The site on this target, a probable nicotinate-nucleotide adenylyltransferase from Gammaproteobacteria, poses a problem of mixed chemistry. It is built mostly from loops, where prolines and aromatic rings lie among charged side chains and exposed backbone. A binder has to cover the greasy patches while offering partners to the polar groups it shields from water.

Target sequence: MLHVLLGGTFDPVHNGHLRMAVELHELLDGARIHLMPCHRPPHREQPGASGMDRLTMLKAGVASEPGLCVDERELSQDRVSYTAETLRQFRREQGNEAPLAIVTGSDAFNSFDQWREWMQIPQLAHIIVVNRPGYPLAPGEGAAKLLSERSVDSPEALLTAPHGTILSLELPLLDIAATDIRSRVSSEHSIRYLVPDPVWRHIHETGLYGPNTG

Starting minibinder, 74 residues: MREEFKEILLDYMKEFKEEFLRDKAEEYRNMSEEEFRDVLRDQLREYLDMLKADYRALSNEEHEEVGKEVMKEL

Here is the predicted structure of the unmutated complex.
């Protein structure tokens, strides 16, 4: 019933992303977790994997995992979007009553009051702030005020209201970064156990991130 | 990876700028240069915060420095 948008580049998707998504699904009473790859402007000199490659790897990594889905909405646009616009699109498709949340890390939330149209976001969704070791939640003035006004202590508030709350979570996360994965492939080092096997196979078969692509 | 981070962030911002000038032309005509720079800065912050999760090998100082460099190229 609750929809949770977990945006990112997913270049590539890795077990850090997938572990977080599963933890959110379980903690939020079976919420549907949308792994949503961002639109990347088409540019021939752009580093990283194409939107199609990122989508293929994401689908392979999610596979049939219960409660997780791949959300292609940002990739199906021929323009870059920002969070408030993506949320308005979701509301046009799903209506104003469905519970909706976005996920952000504590480091990103600390500057949330500098995001484009940040004051509109709580009008459209809940905000889930995931705290990580080494990234203390220390928001700027506007984000701190928003947190004090909208903070809730429990997931139940997100399940019953369509938007407007902020939930801060501690999750048992894996400390994996996409840049480390890309660096390991470029250096011909193993990425075993950092990504699901189907994602590794795609990287291997396509030559993505190899020594000649960096 | 600093060059890669910068290149991606710059591509996102260039597309945003082009779309804004095209789709919000009347709003643009009615704003000062500093106001327009503020619009770009706000959008850059959101993209930077989204992307830095994938570029944690770079320090916070490097993330911010790249952001300033991208702004100068816009």
């Amino acid at each position: 019933m609750l929809h949770v948008l977990l945006g990112g580049t997913f270049d590539p998707v890795h077990n850090g992303h997938l572990r977080m998504a599963v933890e959110l699904h379980e903690l939020l009473d079976g919420a549907r977790i949308h792994l949503m790859p961002c639109h990347r402007p088409p540019h021939r000199e752009q580093p990283g994997a194409s939107g199609m490659d990122r989508l293929t790897m994401l689908k392979a990594g999610v596979a049939s995992e219960p409660g997780l889905c791949v959300d292609e909405r940002e990739l199906s646009q021929d323009r870059v979007s920002y969070t408030a616009e993506t949320l308005r699109q979701f509301r046009r498709e799903q209506g104003n009553e469905a519970p909706l949340a976005i996920v952000t890390g504590s480091d990103a939330f600390n500057s949330f009051d500098q995001w484009r149209e940040w004051m509109q976001i709580p009008q459209l969704a809940h905000i889930i702030v995931v705290n990580r070791p080494g990234y203390p939640l220390a928001p700027g003035e506007g984000a701190a005020k928003l947190l004090s006004e909208r903070s809730v202590d429990s997931p139940e508030a997100l399940l019953t209201a369509p938007h407007g709350t902020i939930l801060s979570l501690e999750l048992p996360l894996l400390d994996i970064a996409a840049t480390d994965i890309r660096s390991r492939v470029s250096s011909e080092h193993s990425i075993r156990y950092l990504v699901p096997d189907p994602v590794w196979r795609h990287i291997h078969e396509t030559g993505l991130y190899g020594p000649n692509t960096g | 990876m600093r060059e890669e981070f910068k290149e991606i962030l710059l591509d996102y911002m260039k597309e945003f700028k082009e779309e804004f000038l095209r789709d919000k032309a009347e709003e643009y005509r009615n704003m000062s240069e500093e106001e327009f720079r503020d619009v770009l800065r706000d959008q850059l912050r959101e993209y930077l915060d989204m992307l830095k999760a994938d570029y944690r090998a770079l320090s916070n100082e490097e993330h911010e420095e790249v952001g300033k460099e991208v702004m100068k190229e816009l």

All structures here are computed, and every effect on binding is a model's judgment of the interface rather than a measurement. Each candidate makes one change to the current lead, the best design so far.

## Position 54: glutamate

The first candidate changes D to E at position 54, in helix 3. The aspartate hydrogen-bonds to target T9 and, through its own backbone, to target T179. The modelled interface deteriorates sharply, and D54 stays. The model cannot place the variant with any certainty. Since the charge is unchanged, the extra methylene probably overshoots a closely fitted site.

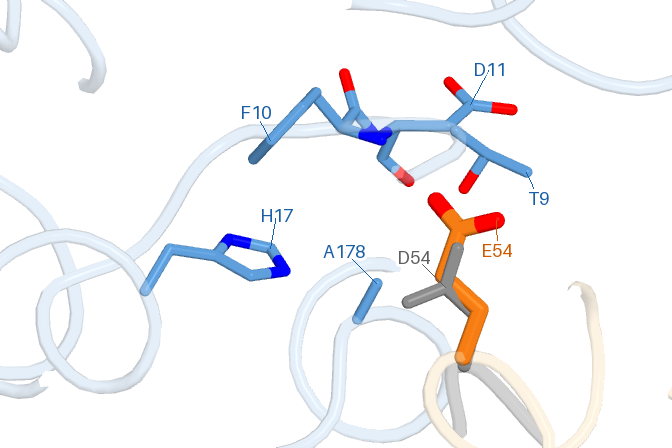
D to E at position 54, overlaid on the earlier pose, with the old side chain gray, the new one orange and target T9, D11 and A178 blue. These views use one predicted model apiece and draw its polar contacts as dashes; the text counts only contacts that most of the models share.

## Position 45: aspartate

Binder R45, in helix 3, rests against target S111 and Q114 and hydrogen-bonds to the latter. Changing R to D at position 45 brings a large predicted loss, so the arginine remains. No reliable pose emerges, but a short, acidic side chain plausibly lacks the reach and donor groups that arginine supplies.

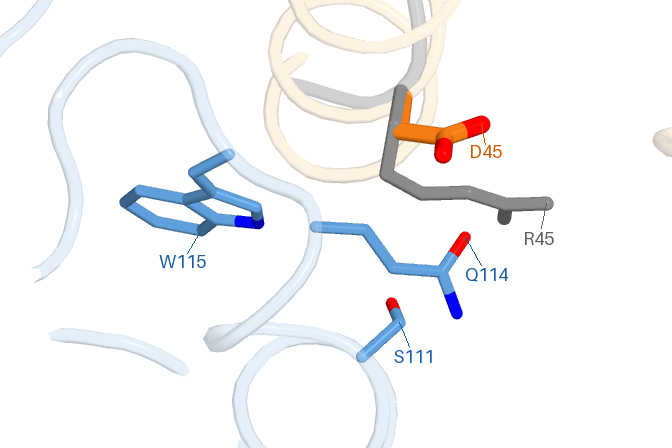
R to D at position 45, overlaid on the earlier pose, beside target S111, Q114 and W115.

## Position 43: tyrosine

Next comes Q to Y at position 43, where the helix 3 glutamine only grazes target Y82 and R116. This candidate ranks higher and becomes the current lead. The tyrosine lies against target V80 and Y82 and hydrogen-bonds to the backbone of target S81. Binder E15 also gains a hydrogen bond to target H39, and binder V39 meets target R116. The ring may help by filling a loose spot in this design.

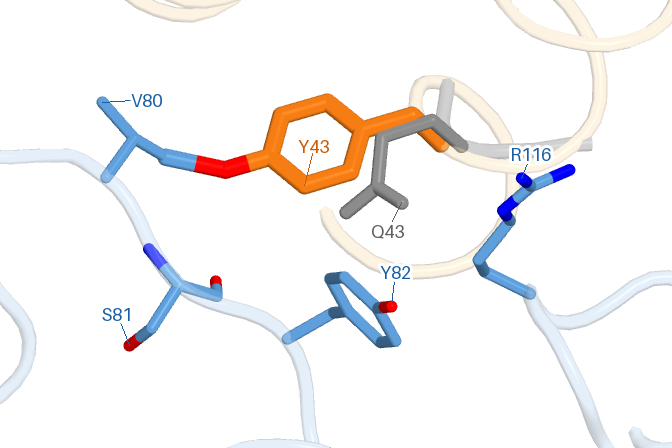
Q to Y at position 43, with target V80, S81, Y82 and R116.

## Position 12: phenylalanine

In helix 1, Y to F at position 12 removes the hydroxyl from a ring that touches target R40 and P41. The ranking hardly moves, and the lead keeps Y12. Phenylalanine retains only the contact with P41, suggesting that the ring against the proline matters more than the hydroxyl.

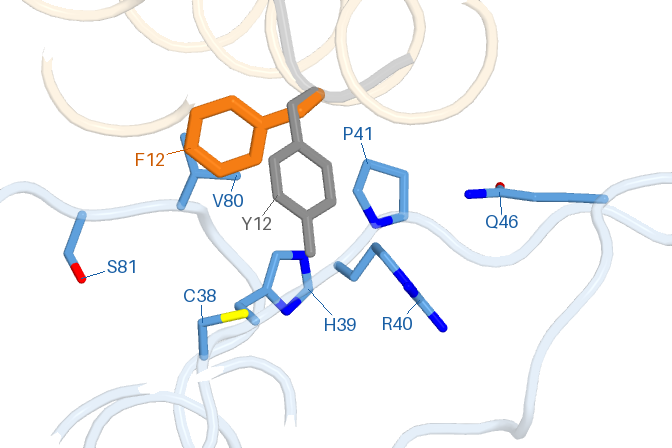
Y to F at position 12, near target H39, R40 and P41.

## Position 42: tyrosine

Binder D42, in helix 3, leans on target R116. With D to Y at position 42, the design is far less likely to bind, by the model, and is set aside. There is no trustworthy pose to inspect, though a bulky ring may simply not fit so near the target loop.

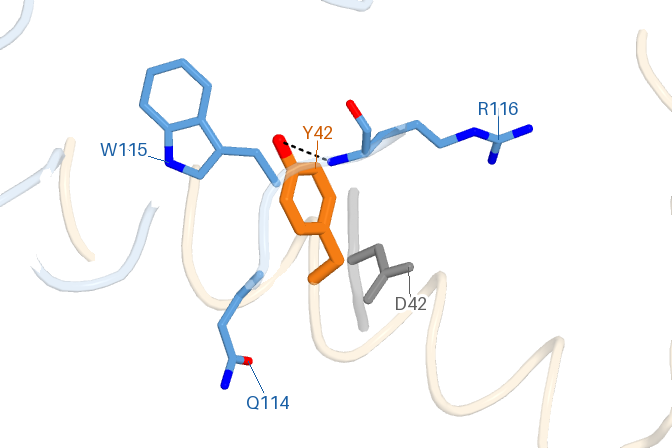
D to Y at position 42, beside target Q114, W115 and R116.

## Position 53: lysine

This candidate changes A to K at position 53, a helix 3 residue that just brushes target A177. It ranks far lower, so A53 stays. The model finds no convincing placement for it. Perhaps the space suits a methyl group but not a long, charged chain: light contact need not mean spare room.

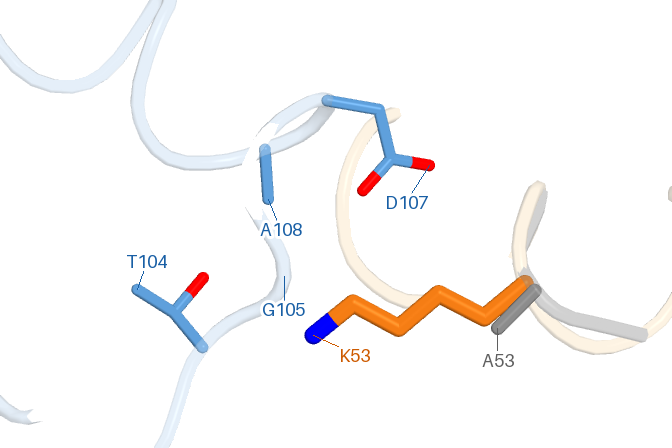
A to K at position 53, overlaid on the earlier pose, near target T104, G105, D107 and A108.

## Position 19: glutamine

Changing E to Q at position 19 neutralizes a helix 1 side chain lying against target R79. The modelled interaction gets stronger, making this the current lead. Glutamine keeps that contact and hydrogen-bonds to the backbone of target V80, as glutamate does in the starting design, while binder D23 gains a salt bridge to target R79. An amide can both donate and accept hydrogen bonds, which may suit this stretch of backbone better.

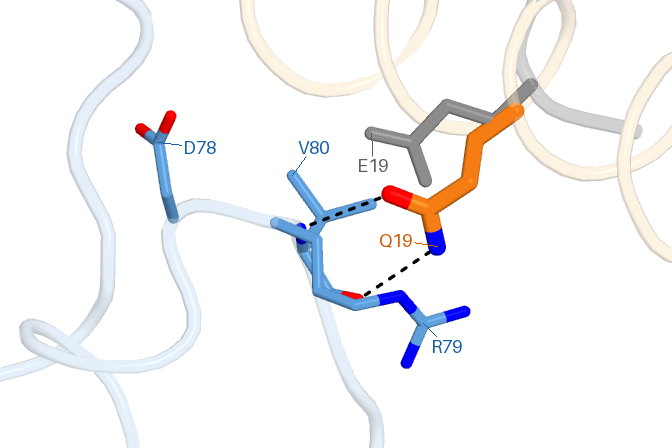
E to Q at position 19, with target D78, R79 and V80.

## Position 49: proline

Binder D49, in helix 3, touches target A108 and hydrogen-bonds to target S111 and W115. A large predicted loss follows from D to P at position 49, and the lead stands. Proline still meets A108 but makes neither hydrogen bond, and binder V39 and D42 lose touch with target R116. Lacking a backbone NH, proline probably also strains the helix.

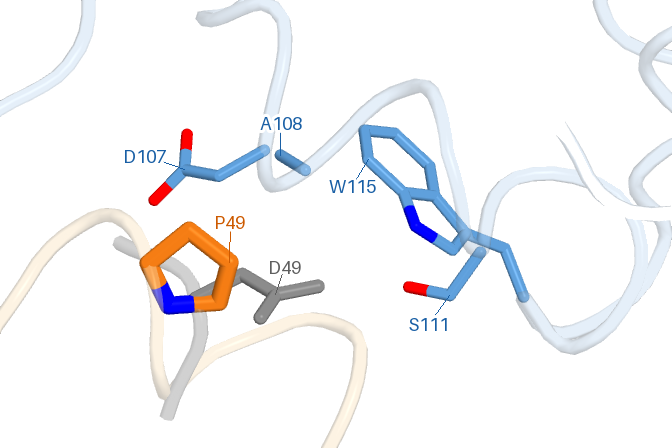
D to P at position 49, among target D107, A108, S111 and W115.

## Position 42: glycine

The change of D to G at position 42 removes the side chain that rests on target R116. The modelled interface improves, and this candidate takes over as the current lead. The glycine forms a backbone-to-backbone hydrogen bond with R116, and binder D49 now nestles against target W115. Together with the tyrosine result, this suggests that a small residue lets the helix approach the loop closely.

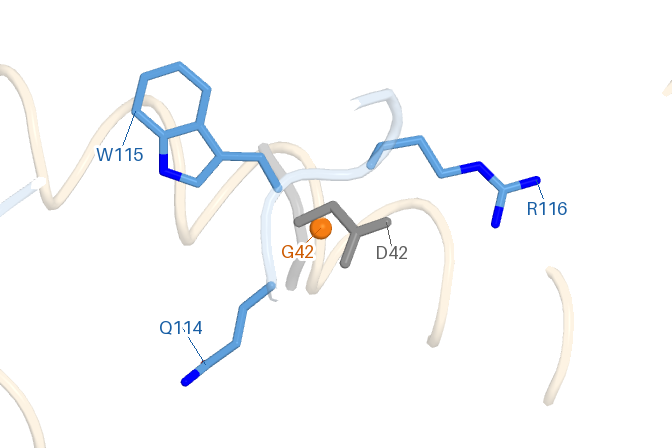
D to G at position 42, beside target Q114, W115 and R116.

## Position 43: glutamine

In the current lead, binder Y43 contacts target Y82 and R116 and hydrogen-bonds to target E117. Changing Y to Q at position 43 leaves the ranking about level, so tyrosine is retained. Glutamine hydrogen-bonds to target R116 and the backbone of target S81, although the salt bridge from binder D23 disappears. Tyrosine's earlier advantage seems to depend on context, fading once binder Q19 and G42 are present.

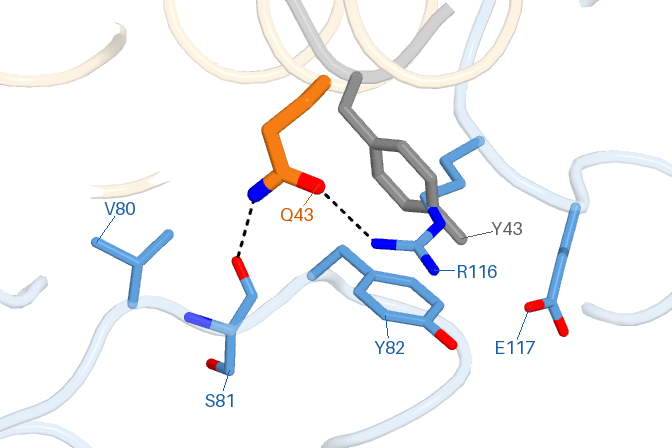
Y to Q at position 43, with target S81, Y82, R116 and E117.

## Position 55: lysine

Binder Y55, in the loop after helix 3, covers target T179 and hydrogen-bonds to target R182. With Y to K at position 55, the modelled interaction gets weaker, and the change is dropped. Lysine scarcely reaches T179. Losing the tyrosine's contacts likely outweighs a new salt bridge between binder E27 and target R116.

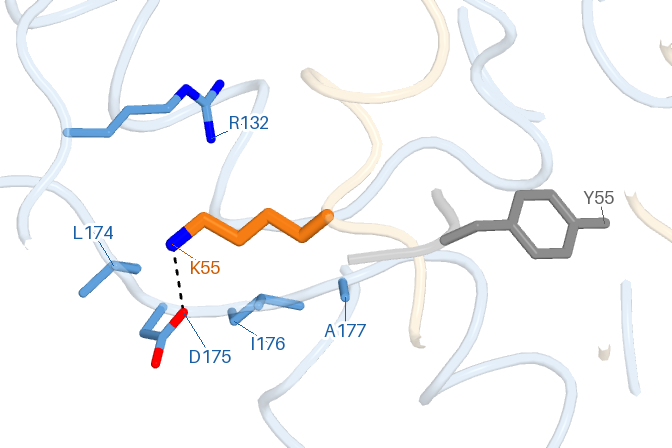
Y to K at position 55, with the old binder overlaid on the new pose, near target R132, D175, I176 and A177.

## Position 7: glutamine

Here the change is E to Q at position 7, where helix 1 touches target P47. Predicted binding is essentially unchanged, and E7 stays. Glutamine makes no lasting contact with the target, and binder Y47 loses its hydrogen bond to the backbone of target S81. Neither interaction appears to be decisive.

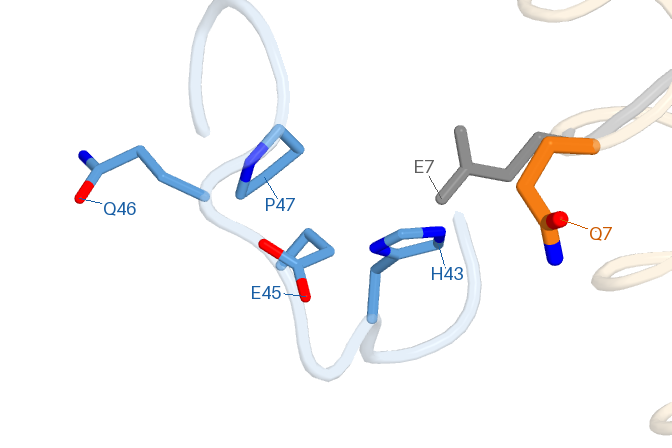
E to Q at position 7, near target H43, E45, Q46 and P47.

## Position 54: arginine

Changing D to R at position 54 reverses the charge of the residue that hydrogen-bonds to target T9 and T179. The candidate ranks far below the current lead and is discarded. Arginine forms a salt bridge with target D11 but sits close to the positive target residues R40 and R182, and binder E4 loses its salt bridge to R182. Repulsion may contribute, but since glutamate also fares badly, excess length is the likely shared problem.

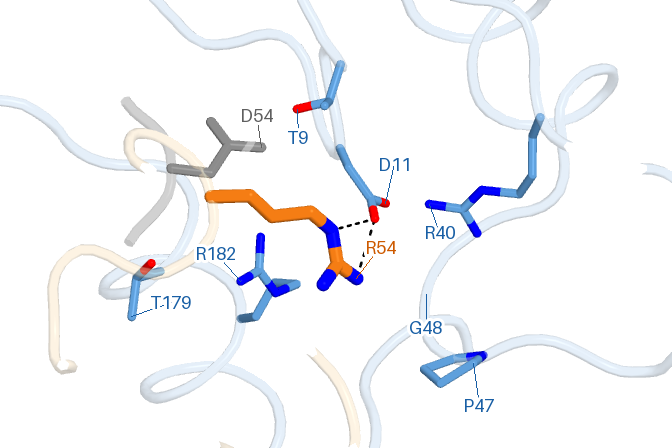
D to R at position 54, among target T9, D11, R40, T179 and R182.

## Position 16: tyrosine

In helix 1, F to Y at position 16 adds a hydroxyl to a ring that meets target Y82. The modelled interface is about as good as before, leaving F16 in place. Tyrosine contacts target V80 instead, and some contacts elsewhere lapse, including binder Y12 with target R40. Either ring seems acceptable here.

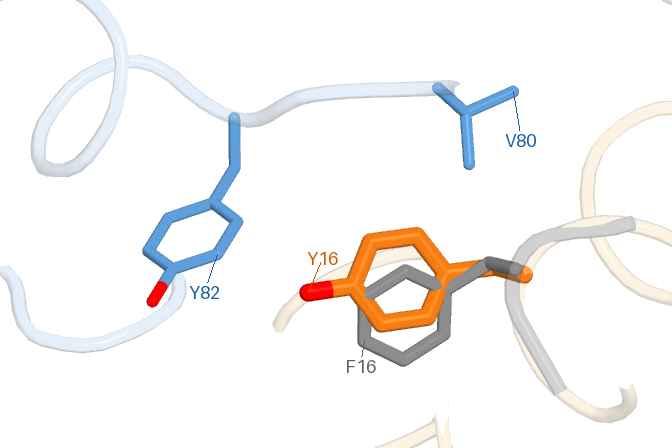
F to Y at position 16, with target V80 and Y82.

## Position 56: tryptophan

The binder's loop residue R56 forms a salt bridge with target D175 but lies near the like charge of target R132. Changing R to W at position 56 gives a predicted loss, so arginine is kept. Tryptophan settles against target A177. Removing the repulsion apparently does not repay the loss of the salt bridge.

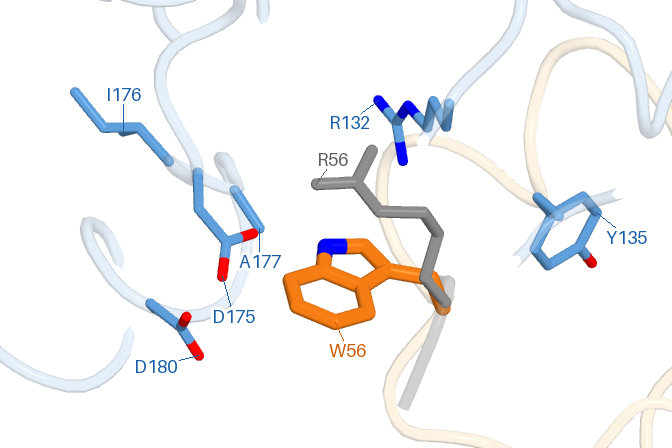
R to W at position 56, near target R132, Y135, D175 and A177.

## Position 49: proline alongside G42

The change of D to P at position 49 now falls on a lead whose aspartate touches target A108 and W115 and hydrogen-bonds to target S111 and W115. This candidate ranks lower, and D49 remains. Proline keeps only the A108 contact, while the hydrogen bonds from binder G42 to target R116 and from binder R45 to target Q114 vanish. Again the disturbance seems to spread along the helix.

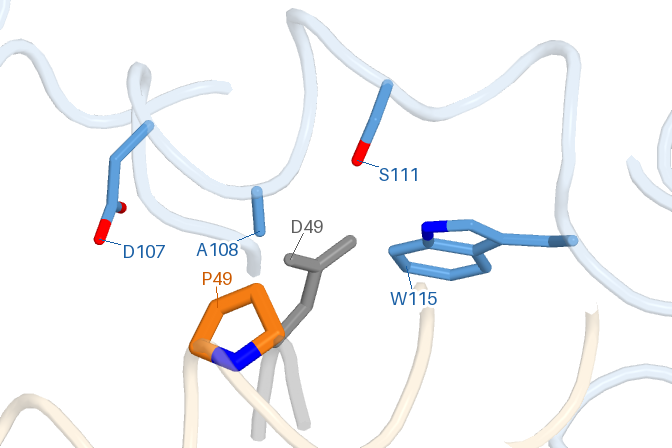
D to P at position 49, with target D107, A108, S111 and W115.

## Position 46: valine

Binder E46, in helix 3, lies against target Y82 and W115 and hydrogen-bonds to both the side chain and backbone of target T83. After E to V at position 46, the design is less likely to bind, by the model, and the lead holds. Valine touches only W115. It is short and nonpolar, so the lost bonds to T83 are a probable cause.

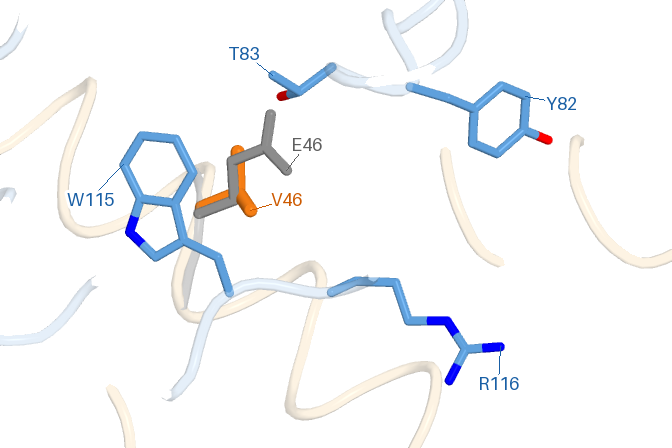
E to V at position 46, among target Y82, T83, W115 and R116.

## What the predictions favor

The best design overall carries Q to Y at position 43, E to Q at position 19 and D to G at position 42. It ranks far above the start, and its interface is predicted with confidence.

Final sequence: MREEFKEILLDYMKEFKEQFLRDKAEEYRNMSEEEFRDVLRGYLREYLDMLKADYRALSNEEHEEVGKEVMKEL

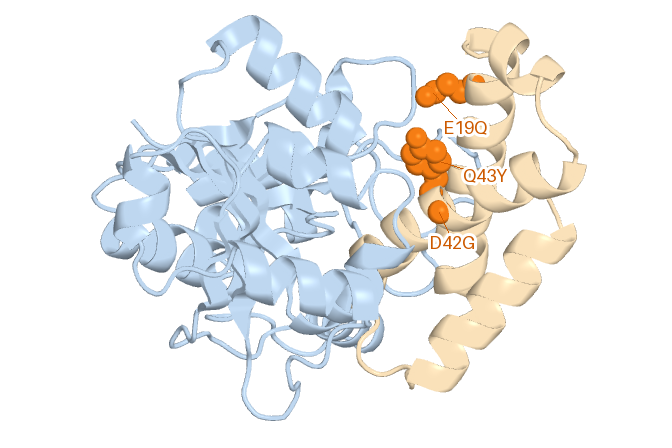
The final complex, with the target pale blue, the binder pale orange and side chains that differ from the start as orange spheres.

The predictions favor a binder whose helix 3 carries the interface through well-fitted polar side chains: arginine at 45 for target Q114, glutamate at 46 for target T83, aspartate at 49 for target S111 and W115, and aspartate at 54 for target T9. Small residues suit the positions beside them, with glycine at 42 and alanine at 53. In the following loop, the model prefers tyrosine at 55 against target T179 and R182, and arginine at 56 paired with target D175.

On helix 1, a neutral amide is favored at 19. Binder positions 12 and 16 accept either phenylalanine or tyrosine, 7 accepts glutamate or glutamine, and 43 accepts tyrosine or glutamine in the final setting. The predictions argue against bulk at 42 or 53, a longer side chain at 54 even of the same charge, an aspartate at 45, proline at 49, and giving up the polar partnerships at 46, 55 and 56.